# An antibody Fv against a DUF4325 domain-containing protein

The target is a DUF4325 domain-containing protein from Fusobacteriia.

Target sequence (its residues carry no chain label below): MHIIVKNFLELGRDVLYSNIKRNFEKGKKLVLDFRGIDEIDEEFLGETLGRVIEEHNFQAISTQINFINVNNDIKKSIKKLI

Starting heavy (HC) and light (LC) chains, each numbered sequentially: VH: DVKLVESGGGLVKLGGSLKLSCAASGFTFNEYLMSWVRQTPEKRLELVAVIMANSFLDYYPDTVKGRFTISRDNAQNTLYLQMSSLKSEDTALYYCARGTDLPITALEYWGQGTTLTVSS VL: DVVMTQTPLSLPVSLGDQASISCRSSQSVVSTGGNNYLHWYLQKPGQSPKLLIYKASNRASGVPDRFSGSGSGTDFTLKISRVEAEDLGVYFCSQDLYKLITFGGGTKLEIK

Modelled complex:
């Protein structure tokens, strides 16, 4: 499952969270694609990806989600959530 | 079948360096989190490094942070542990381990281990 | 770090006895999703650890139903209803709720 995060910045936090959660809990491998994003609101990231992380554990997230097109600033923000 | 085979252990002097390898087969290596877990002579199990799929992030306990580096070569299905500034408390049997998919996330697959002995 | 404390350290039994091993964590190992990230391993002499029970109460593939796990939060128990010779070895509990996995000190199950 391929999720382009930029497409959800306008759709809202709950829509992105629900898409990640639904596909993750079905056991599907996810690709979270940060193309076109130079900076991301840490609260947005926390209320989406961060909520899914807290509902499970590090090993599950690390196994099921692949992060691509992530610059160093976004990588640091993801590291804080994990 | 998932198979993990560690190698590269040996006898090393205090302050020395050594690189361990783990050959992986039977699964899509680049999709999995990989770990190094050591068992001390006192039989205690300790995680020493973990690396996410595609080397996205890696983590270490404070006991080895700055001295150990985990890495992976996804083209050769091989996990590595570079150890430096070795101390006597690093003497242990070193296991390569992989978690499993949902709903099991635990370390289900372990190799046979490779022994590091640090002599004074 | 989450400290995992196992009791007893040694458990001598006769074959056919029931055995019970306790594991206590210094912090809760329950995710906000309600899963107990507490696992049990058996290490037989000369072998690597083998997963027995995952997420407190679920048997791993191929594990006989005489093994059962229970507990929640910080207090967990592994029970063996009738010990067989193949069950002898060292049992470890482990938590992996947090990214740095920690293990209990082990419980050696041995014949009296």
């Amino acid at each position: 499952m391929h999720i382009i995060v930029k497409n959800f910045l306008e759709l809202g936090r709950d829509v992105l969270y629900s898409n990640i959660k639904r596909n993750f809990e079905k056991g599907k491998k996810l690709v979270l694609d940060f193309r076109g994003i130079d900076e991301i609101d840490e609260e947005f990231l926390g209320e989406t990806l961060g909520r899914v992380i807290e509902e499970h554990n590090f090993q599950a997230i690390s196994t099921q989600i692949n992060f691509i097109n992530v610059n160093n600033d976004i990588k640091k923000s993801i590291k804080k959530l994990i | 079948d998932v198979k993990l085979v560690e190698s590269g252990g040996g006898l090393v002097k205090l302050g020395g360096s050594l690189k361990l390898s783990c050959a992986a087969s039977g699964f899509t290596f680049n999709e999995y989190l990989m770990s190094w877990v050591r068992q001390t002579p006192e039989k205690r199990l300790e995680l020493v490094a973990v690396i996410m799929a595609n080397s996205f992030l890696d983590y270490y306990p404070d006991t080895v942070k700055g001295r150990f580096t985990i890495s992976r070569d996804n083209a050769q299905n091989t996990l590595y542990l570079q150890m430096s500034s070795l101390k006597s408390e690093d003497t242990a049997l070193y296991y390569c381990a992989r978690g499993t998919d949902l709903p099991i996330t635990a370390l289900e697959y372990w190799g046979q281990g490779t022994t590091l002995t640090v002599s004074s | 770090d989450v400290v995992m404390t196992q009791t007893p350290l040694s458990l001598p039994v006769s074959l056919g006895d029931q055995a019970s091993i306790s594991c206590r964590s210094s912090q809760s190992v329950v995710s906000t999703g309600g899963n107990n990230y507490l696992h049990w391993y058996l290490q037989k002499p000369g072998q690597s650890p083998k997963l027995l029970i995952y997420k407190a109460s679920n048997r791993a593939s191929g594990v006989p139903d005489r093994f059962s796990g229970s507990g929640s939060g910080t207090d967990f128990t592994l029970k063996i209803s009738r010990v067989e010779a193949e069950d002898l070895g060292v049992y470890f509990c482990s938590q992996d709720l947090y990214k740095l996995i920690t293990f209990g000190g082990g419980t050696k199950l041995e014949i009296k």

All structures and outcomes here are computed predictions, not experimental measurements.

## Around the target's Glu54 to Gln64

Trial 1 puts phenylalanine in place of HC Tyr32, which packs on Thr63, and methionine in place of LC Asp96, which contacts Asn57 and Gln59. If tested, the pair is predicted to fall behind the baseline, the best design so far. Phenylalanine still reaches Thr63, but methionine keeps only a backbone hydrogen bond to Asn57. A small polar residue may better suit these two amides.

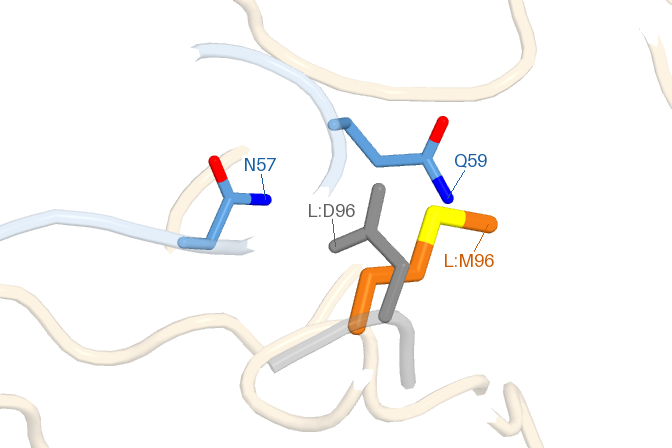
Methionine in place of LC Asp96 beside Asn57 and Gln59, with old side chains gray, new ones orange and target residues blue. Here and below, any dashes link polar atoms that lie close in one sampled model; the discussion ignores those that don't recur across predictions.

Trial 2 puts aspartate in place of HC Glu31, isoleucine in place of HC Asn54, alanine in place of LC Thr32 and arginine in place of LC Tyr98. HC Asn54 hydrogen-bonds to Asn66 and LC Thr32 to the Glu54 and Glu55 backbone; the others make little contact. Binding is expected to drop sharply from the baseline. HC Asp31 gains a salt bridge to Lys29, but isoleucine and alanine give up side-chain hydrogen bonds, a possible cause.

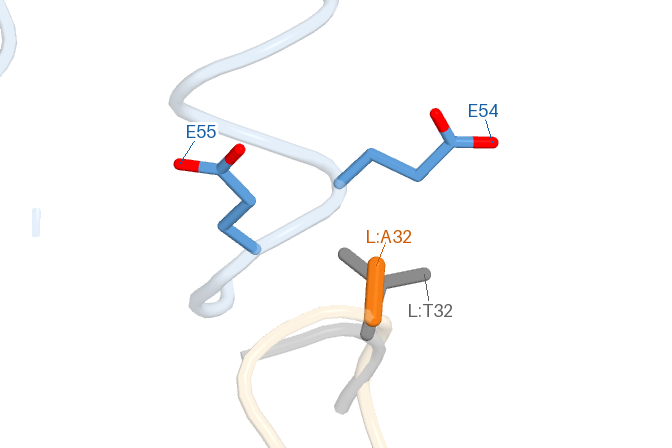
Alanine in place of LC Thr32, with Glu54 and Glu55.

Trial 3 puts valine in place of HC Leu33, which touches Phe58 and Ser62, and phenylalanine in place of HC Leu102, which touches Phe24, Ala60 and Gln64. Versus the baseline, this variant is predicted to bind about equally well. Valine loses Phe58 and phenylalanine trades Ala60 for His56, so these hydrophobic swaps seem mainly to redistribute packing.

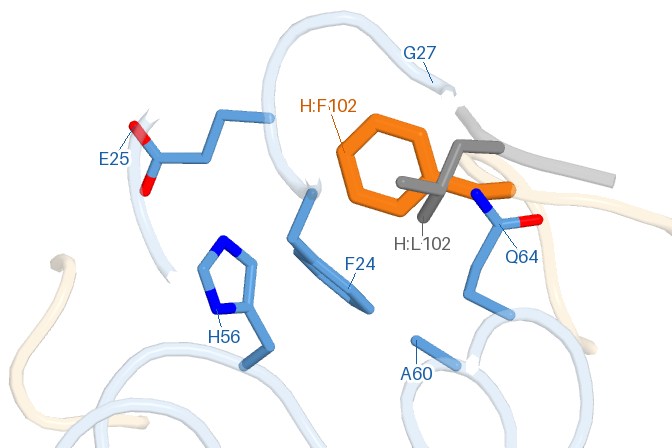
Phenylalanine in place of HC Leu102, with Phe24, His56, Ala60 and Gln64.

Trial 4 puts tyrosine in place of HC Ile104 and glycine in place of LC Tyr98, neither of which steadily touches the target. Per the model, binding moves upward, and the pair becomes the baseline. HC Tyr104 packs on Ala60, Thr63 and Gln64 and makes backbone hydrogen bonds to Asn57 and Ala60, while glycine merely grazes Phe58. The ring plausibly covers unused helix surface, though removing LC Tyr98 may also matter.

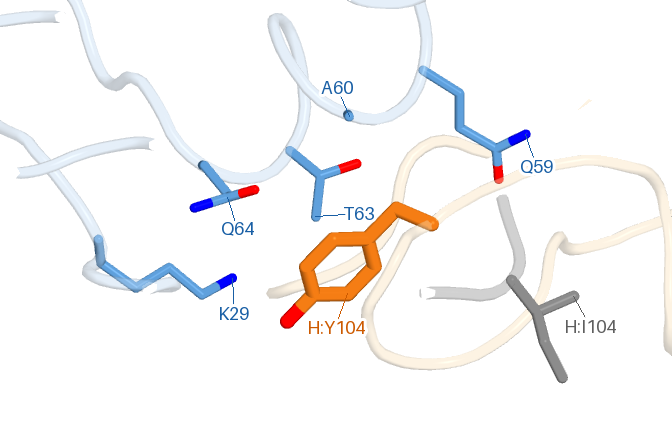
Tyrosine in place of HC Ile104 near Ala60, Thr63 and Gln64, with the old binder laid onto the new pose.

## The surface around Phe58 and Ser62

Trial 5 puts tryptophan in place of HC Met52, now resting on Ser62 and Phe67. With it, predicted binding comes out about equal to the baseline. The larger ring adds Phe58 and Ile82, but HC Leu57 loses Lys75 and HC Tyr59 loses Lys79, perhaps cancelling the gain.

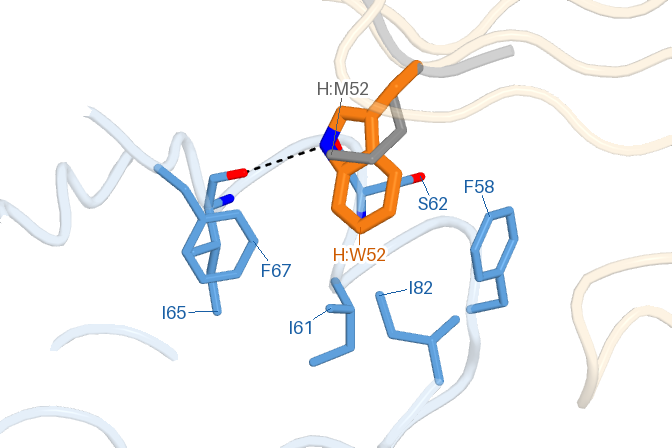
Tryptophan in place of HC Met52, with Phe58, Ser62, Phe67 and Ile82.

Trial 6 puts proline in place of HC Leu33, now packed on Phe58 and Gln59. This would probably leave binding essentially untouched, so the baseline stays. Proline sits on Ser62 and Thr63 instead, apparently an even exchange along the helix.

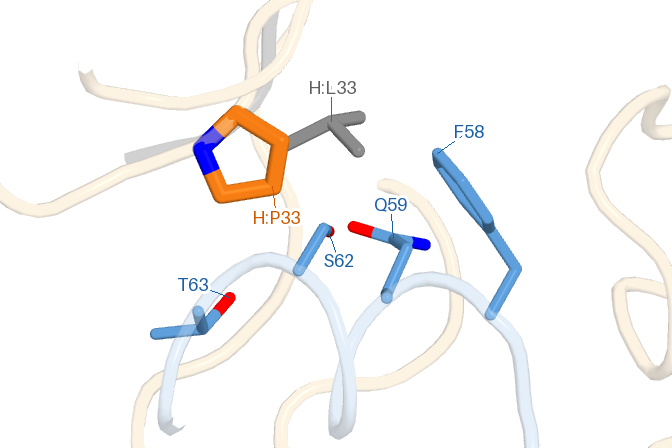
Proline in place of HC Leu33, with Phe58, Gln59, Ser62 and Thr63.

## The loops facing Asn57 and Gln59

Trial 7 puts serine in place of HC Thr105, which brushes Asn57 and Gln59, and asparagine in place of LC Leu97, whose backbone hydrogen-bonds to that of Phe58. If tested, the pair is expected to finish far behind the baseline. The complex cannot be modelled reliably, so contacts offer no explanation.

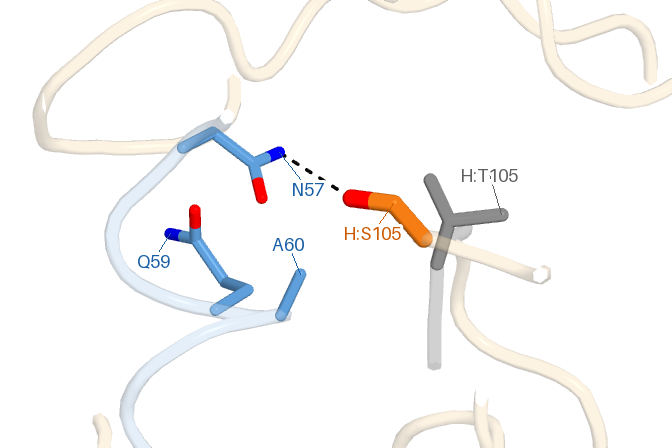
Serine in place of HC Thr105, with Asn57, Gln59 and Ala60.

Trial 8 changes that lightly engaged position alone, with isoleucine in place of HC Thr105. Binding is expected to decrease steeply relative to the baseline. Isoleucine only skims Gln59, while neighbouring HC Tyr104 loses its Ala60 hydrogen bond and Thr63 packing. Threonine's particular size and polarity may keep this loop in shape.

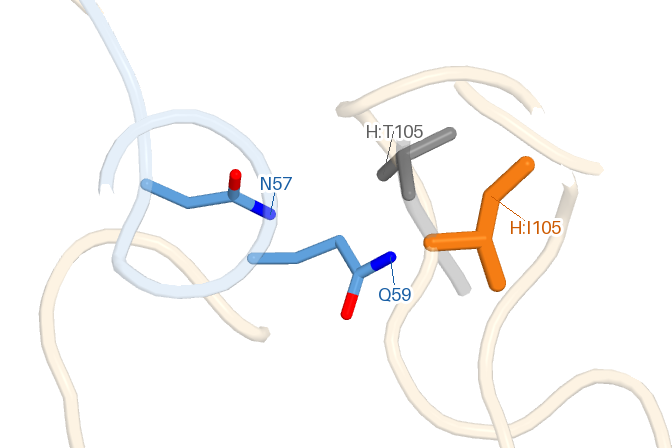
Isoleucine in place of HC Thr105, with Asn57 and Gln59.

## Across the face, from Glu54 to Ile82

Trial 9 puts histidine in place of HC Leu33 (on Phe58 and Gln59), asparagine in place of HC Leu57 (on Lys75 and Lys79), glutamate in place of LC Gly33 (close to Glu54 and Glu55) and isoleucine in place of LC Tyr37 (on His56 and Asn57). Versus the baseline, the variant is predicted to bind far worse. No dependable structure emerges, so lost hydrophobic packing and repulsion between glutamates remain guesses.

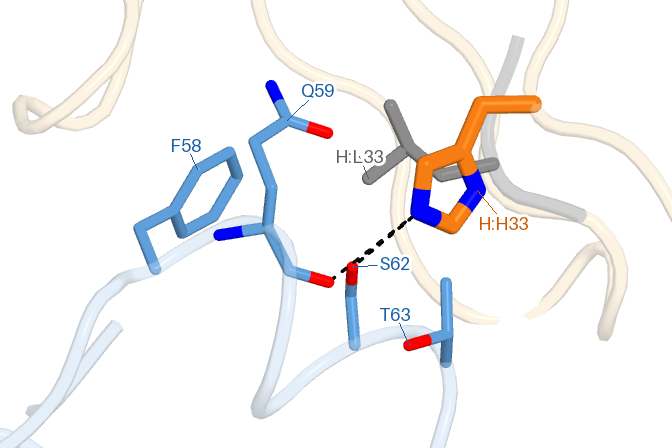
Histidine in place of HC Leu33, with Phe58, Gln59, Ser62 and Thr63.

Trial 10 puts phenylalanine in place of HC Leu57, which lies against Lys75 and Lys79. Modelled binding rises, making this the baseline. The ring keeps both lysines and adds Ile78 and Ile82. Broader coverage of the isoleucines and the lysines' nonpolar stems probably outweighs losses elsewhere, including HC Asn54's hydrogen bond to Asn66.

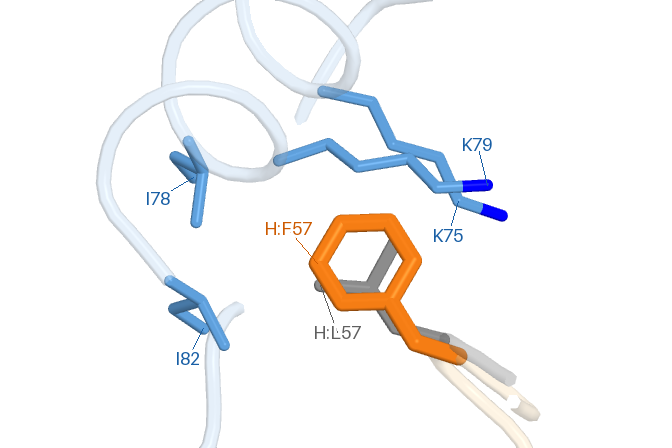
Phenylalanine in place of HC Leu57, with Lys75, Ile78, Lys79 and Ile82.

Trial 11 puts tryptophan in place of HC Leu33 (on Phe58 and Gln59), proline in place of HC Thr105 (near Asn57 and Gln59), and asparagine in place of both LC Gly33 (backbone-bonded to Glu55) and LC Asp96 (hydrogen-bonded to Asn57 and Gln59). With these, predicted binding comes out much weaker than the baseline. Tryptophan trades Phe58 for Thr63 and proline packs more, but Gln59 loses hydrogen bonds from LC position 96 and HC Gly99. Disturbing this polar network may be the cost.

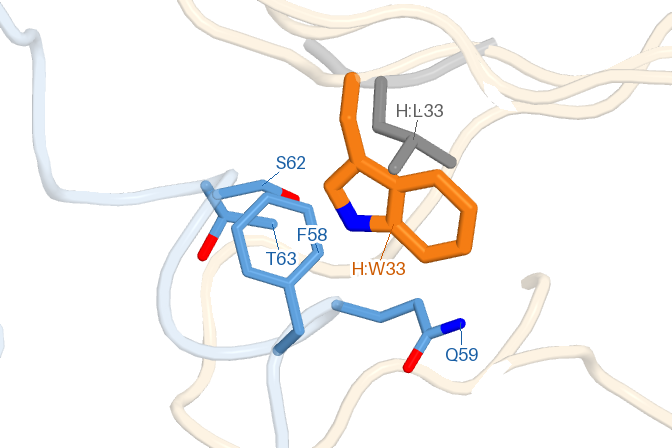
Tryptophan in place of HC Leu33, with Phe58, Gln59, Ser62 and Thr63.

Trial 12 combines proline in place of HC Leu33 (on Phe58 and Gln59) with tryptophan in place of HC Met52 (on Ser62). Together they would probably compromise binding severely relative to the baseline. Each repeats its earlier contacts, yet those same two Gln59 hydrogen bonds vanish, and HC Phe56 leaves Ile78. Substitutions that were neutral separately may crowd each other or the newer HC Phe57.

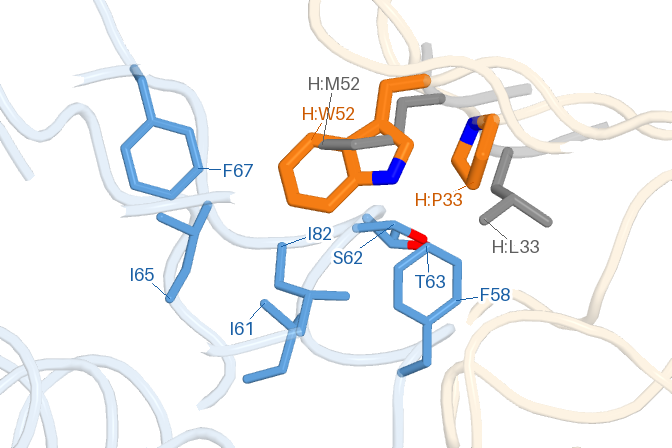
Proline in place of HC Leu33 and tryptophan in place of HC Met52, with Phe58, Ser62, Thr63, Phe67 and Ile82.

Trial 13 puts proline in place of HC Leu33 (on Phe58 and Gln59), tyrosine in place of HC Asn54 (grazing Asn66), phenylalanine in place of HC Tyr59 (on Phe58) and proline in place of LC Lys99 (on Phe58 and hydrogen-bonded to the Ile82 backbone). If tested, the set is predicted to come out ahead, so it becomes the baseline. HC Pro33 spans Gln59, Ser62 and Thr63, and HC Tyr54 packs on Asn66. HC Phe59 and LC Pro99 both cover Phe58 and Ile82, the former also reaching Lys79. Fuller nonpolar packing is a likely reason, though no single substitution can be credited.

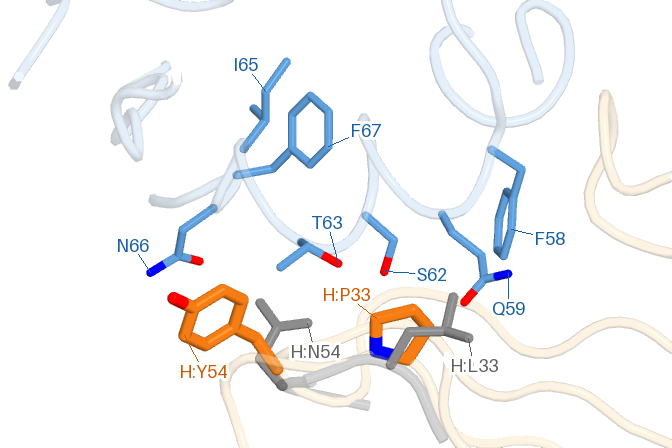
Proline in place of HC Leu33 and tyrosine in place of HC Asn54, with Gln59, Ser62, Thr63 and Asn66.

## The Glu54 edge and its neighbours

Trial 14 puts arginine in place of LC Thr32, which hydrogen-bonds to the Glu54 and Glu55 backbone, and asparagine in place of LC Tyr37, which packs on His56 and Asn57. Binding is expected to stay level, leaving the baseline unchanged. Arginine forms a salt bridge with Glu54, perhaps offsetting the lost threonine hydrogen bonds and tyrosine packing.

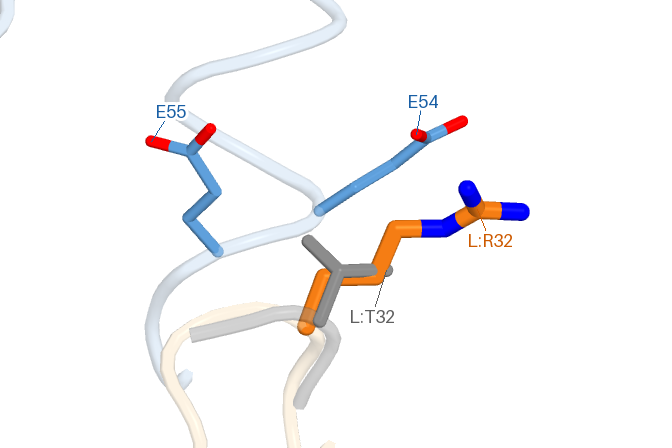
Arginine in place of LC Thr32, with Glu54 and Glu55.

Trial 15 puts histidine in place of HC Gly99, whose backbone bonds to Gln59, and tyrosine in place of LC Thr32, the partner of Glu54 and Glu55. Versus the baseline, predicted binding is far worse. Histidine contacts Gln59 and Thr63 but loses the backbone bond, and its bulk may displace HC Tyr32 and HC Pro33, which each lose a contact. The new tyrosine forfeits threonine's side-chain bonds without supplying a salt bridge.

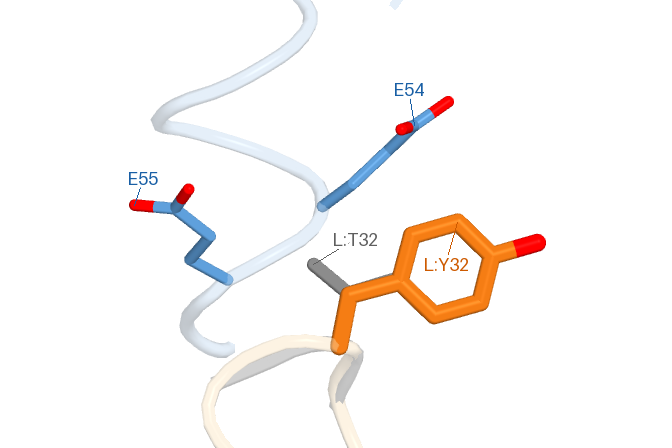
Tyrosine in place of LC Thr32, with Glu54 and Glu55.

Trial 16 puts arginine in place of both HC Tyr32 (on Thr63) and LC Tyr37 (on His56 and Asn57), glutamate in place of HC Leu102 (on Gly27) and isoleucine in place of LC Pro99 (on Phe58 and Ile82). Per the model, binding moves far below the baseline. The binding arrangement is too uncertain to interpret, though three new charges at packing positions could be responsible.

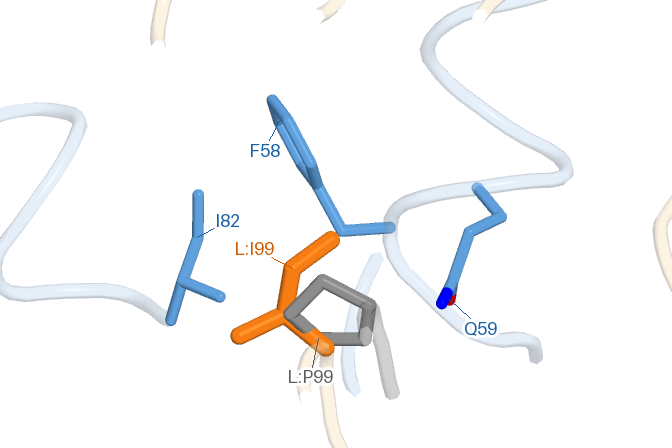
Isoleucine in place of LC Pro99, with Phe58, Gln59 and Ile82.

## What this target wants

The best design, from trial 13, carries the substitutions of trials 4, 10 and 13. It is predicted to bind far better than the start, through a confidently modelled interface.

Final sequences: VH: DVKLVESGGGLVKLGGSLKLSCAASGFTFNEYPMSWVRQTPEKRLELVAVIMAYSFFDFYPDTVKGRFTISRDNAQNTLYLQMSSLKSEDTALYYCARGTDLPYTALEYWGQGTTLTVSS VL: DVVMTQTPLSLPVSLGDQASISCRSSQSVVSTGGNNYLHWYLQKPGQSPKLLIYKASNRASGVPDRFSGSGSGTDFTLKISRVEAEDLGVYFCSQDLGPLITFGGGTKLEIK

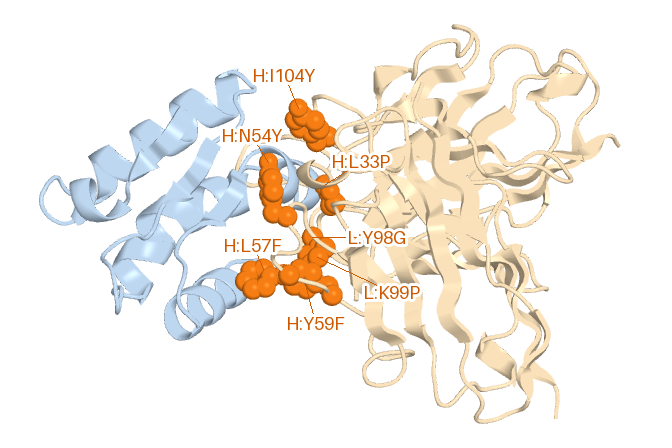
The final complex, with the target pale blue, the binder pale orange and side chains that differ from the start as orange spheres.

The predictions favor aromatic rings at HC 56, 57 and 59 over the patch formed by Phe58, Phe67, Ile78, Ile82 and the stems of Lys75 and Lys79. The best design also has tyrosines at HC 104, against Ala60, Thr63 and Gln64, and at HC 54, against Asn66, with compact prolines at HC 33 and LC 99.

Around Asn57 and Gln59, the predictions favor keeping the small residues HC Gly99, HC Thr105 and LC Asp96. The Glu54 edge appears to suit a polar partner at LC 32, either threonine or arginine.

They argue against isoleucine at HC 105 and against pairing HC Pro33 with HC Trp52, and more tentatively against bulk at HC 99 or charges at packing positions. Extra contacts seem to bring little when they cost the hydrogen bonds to Gln59.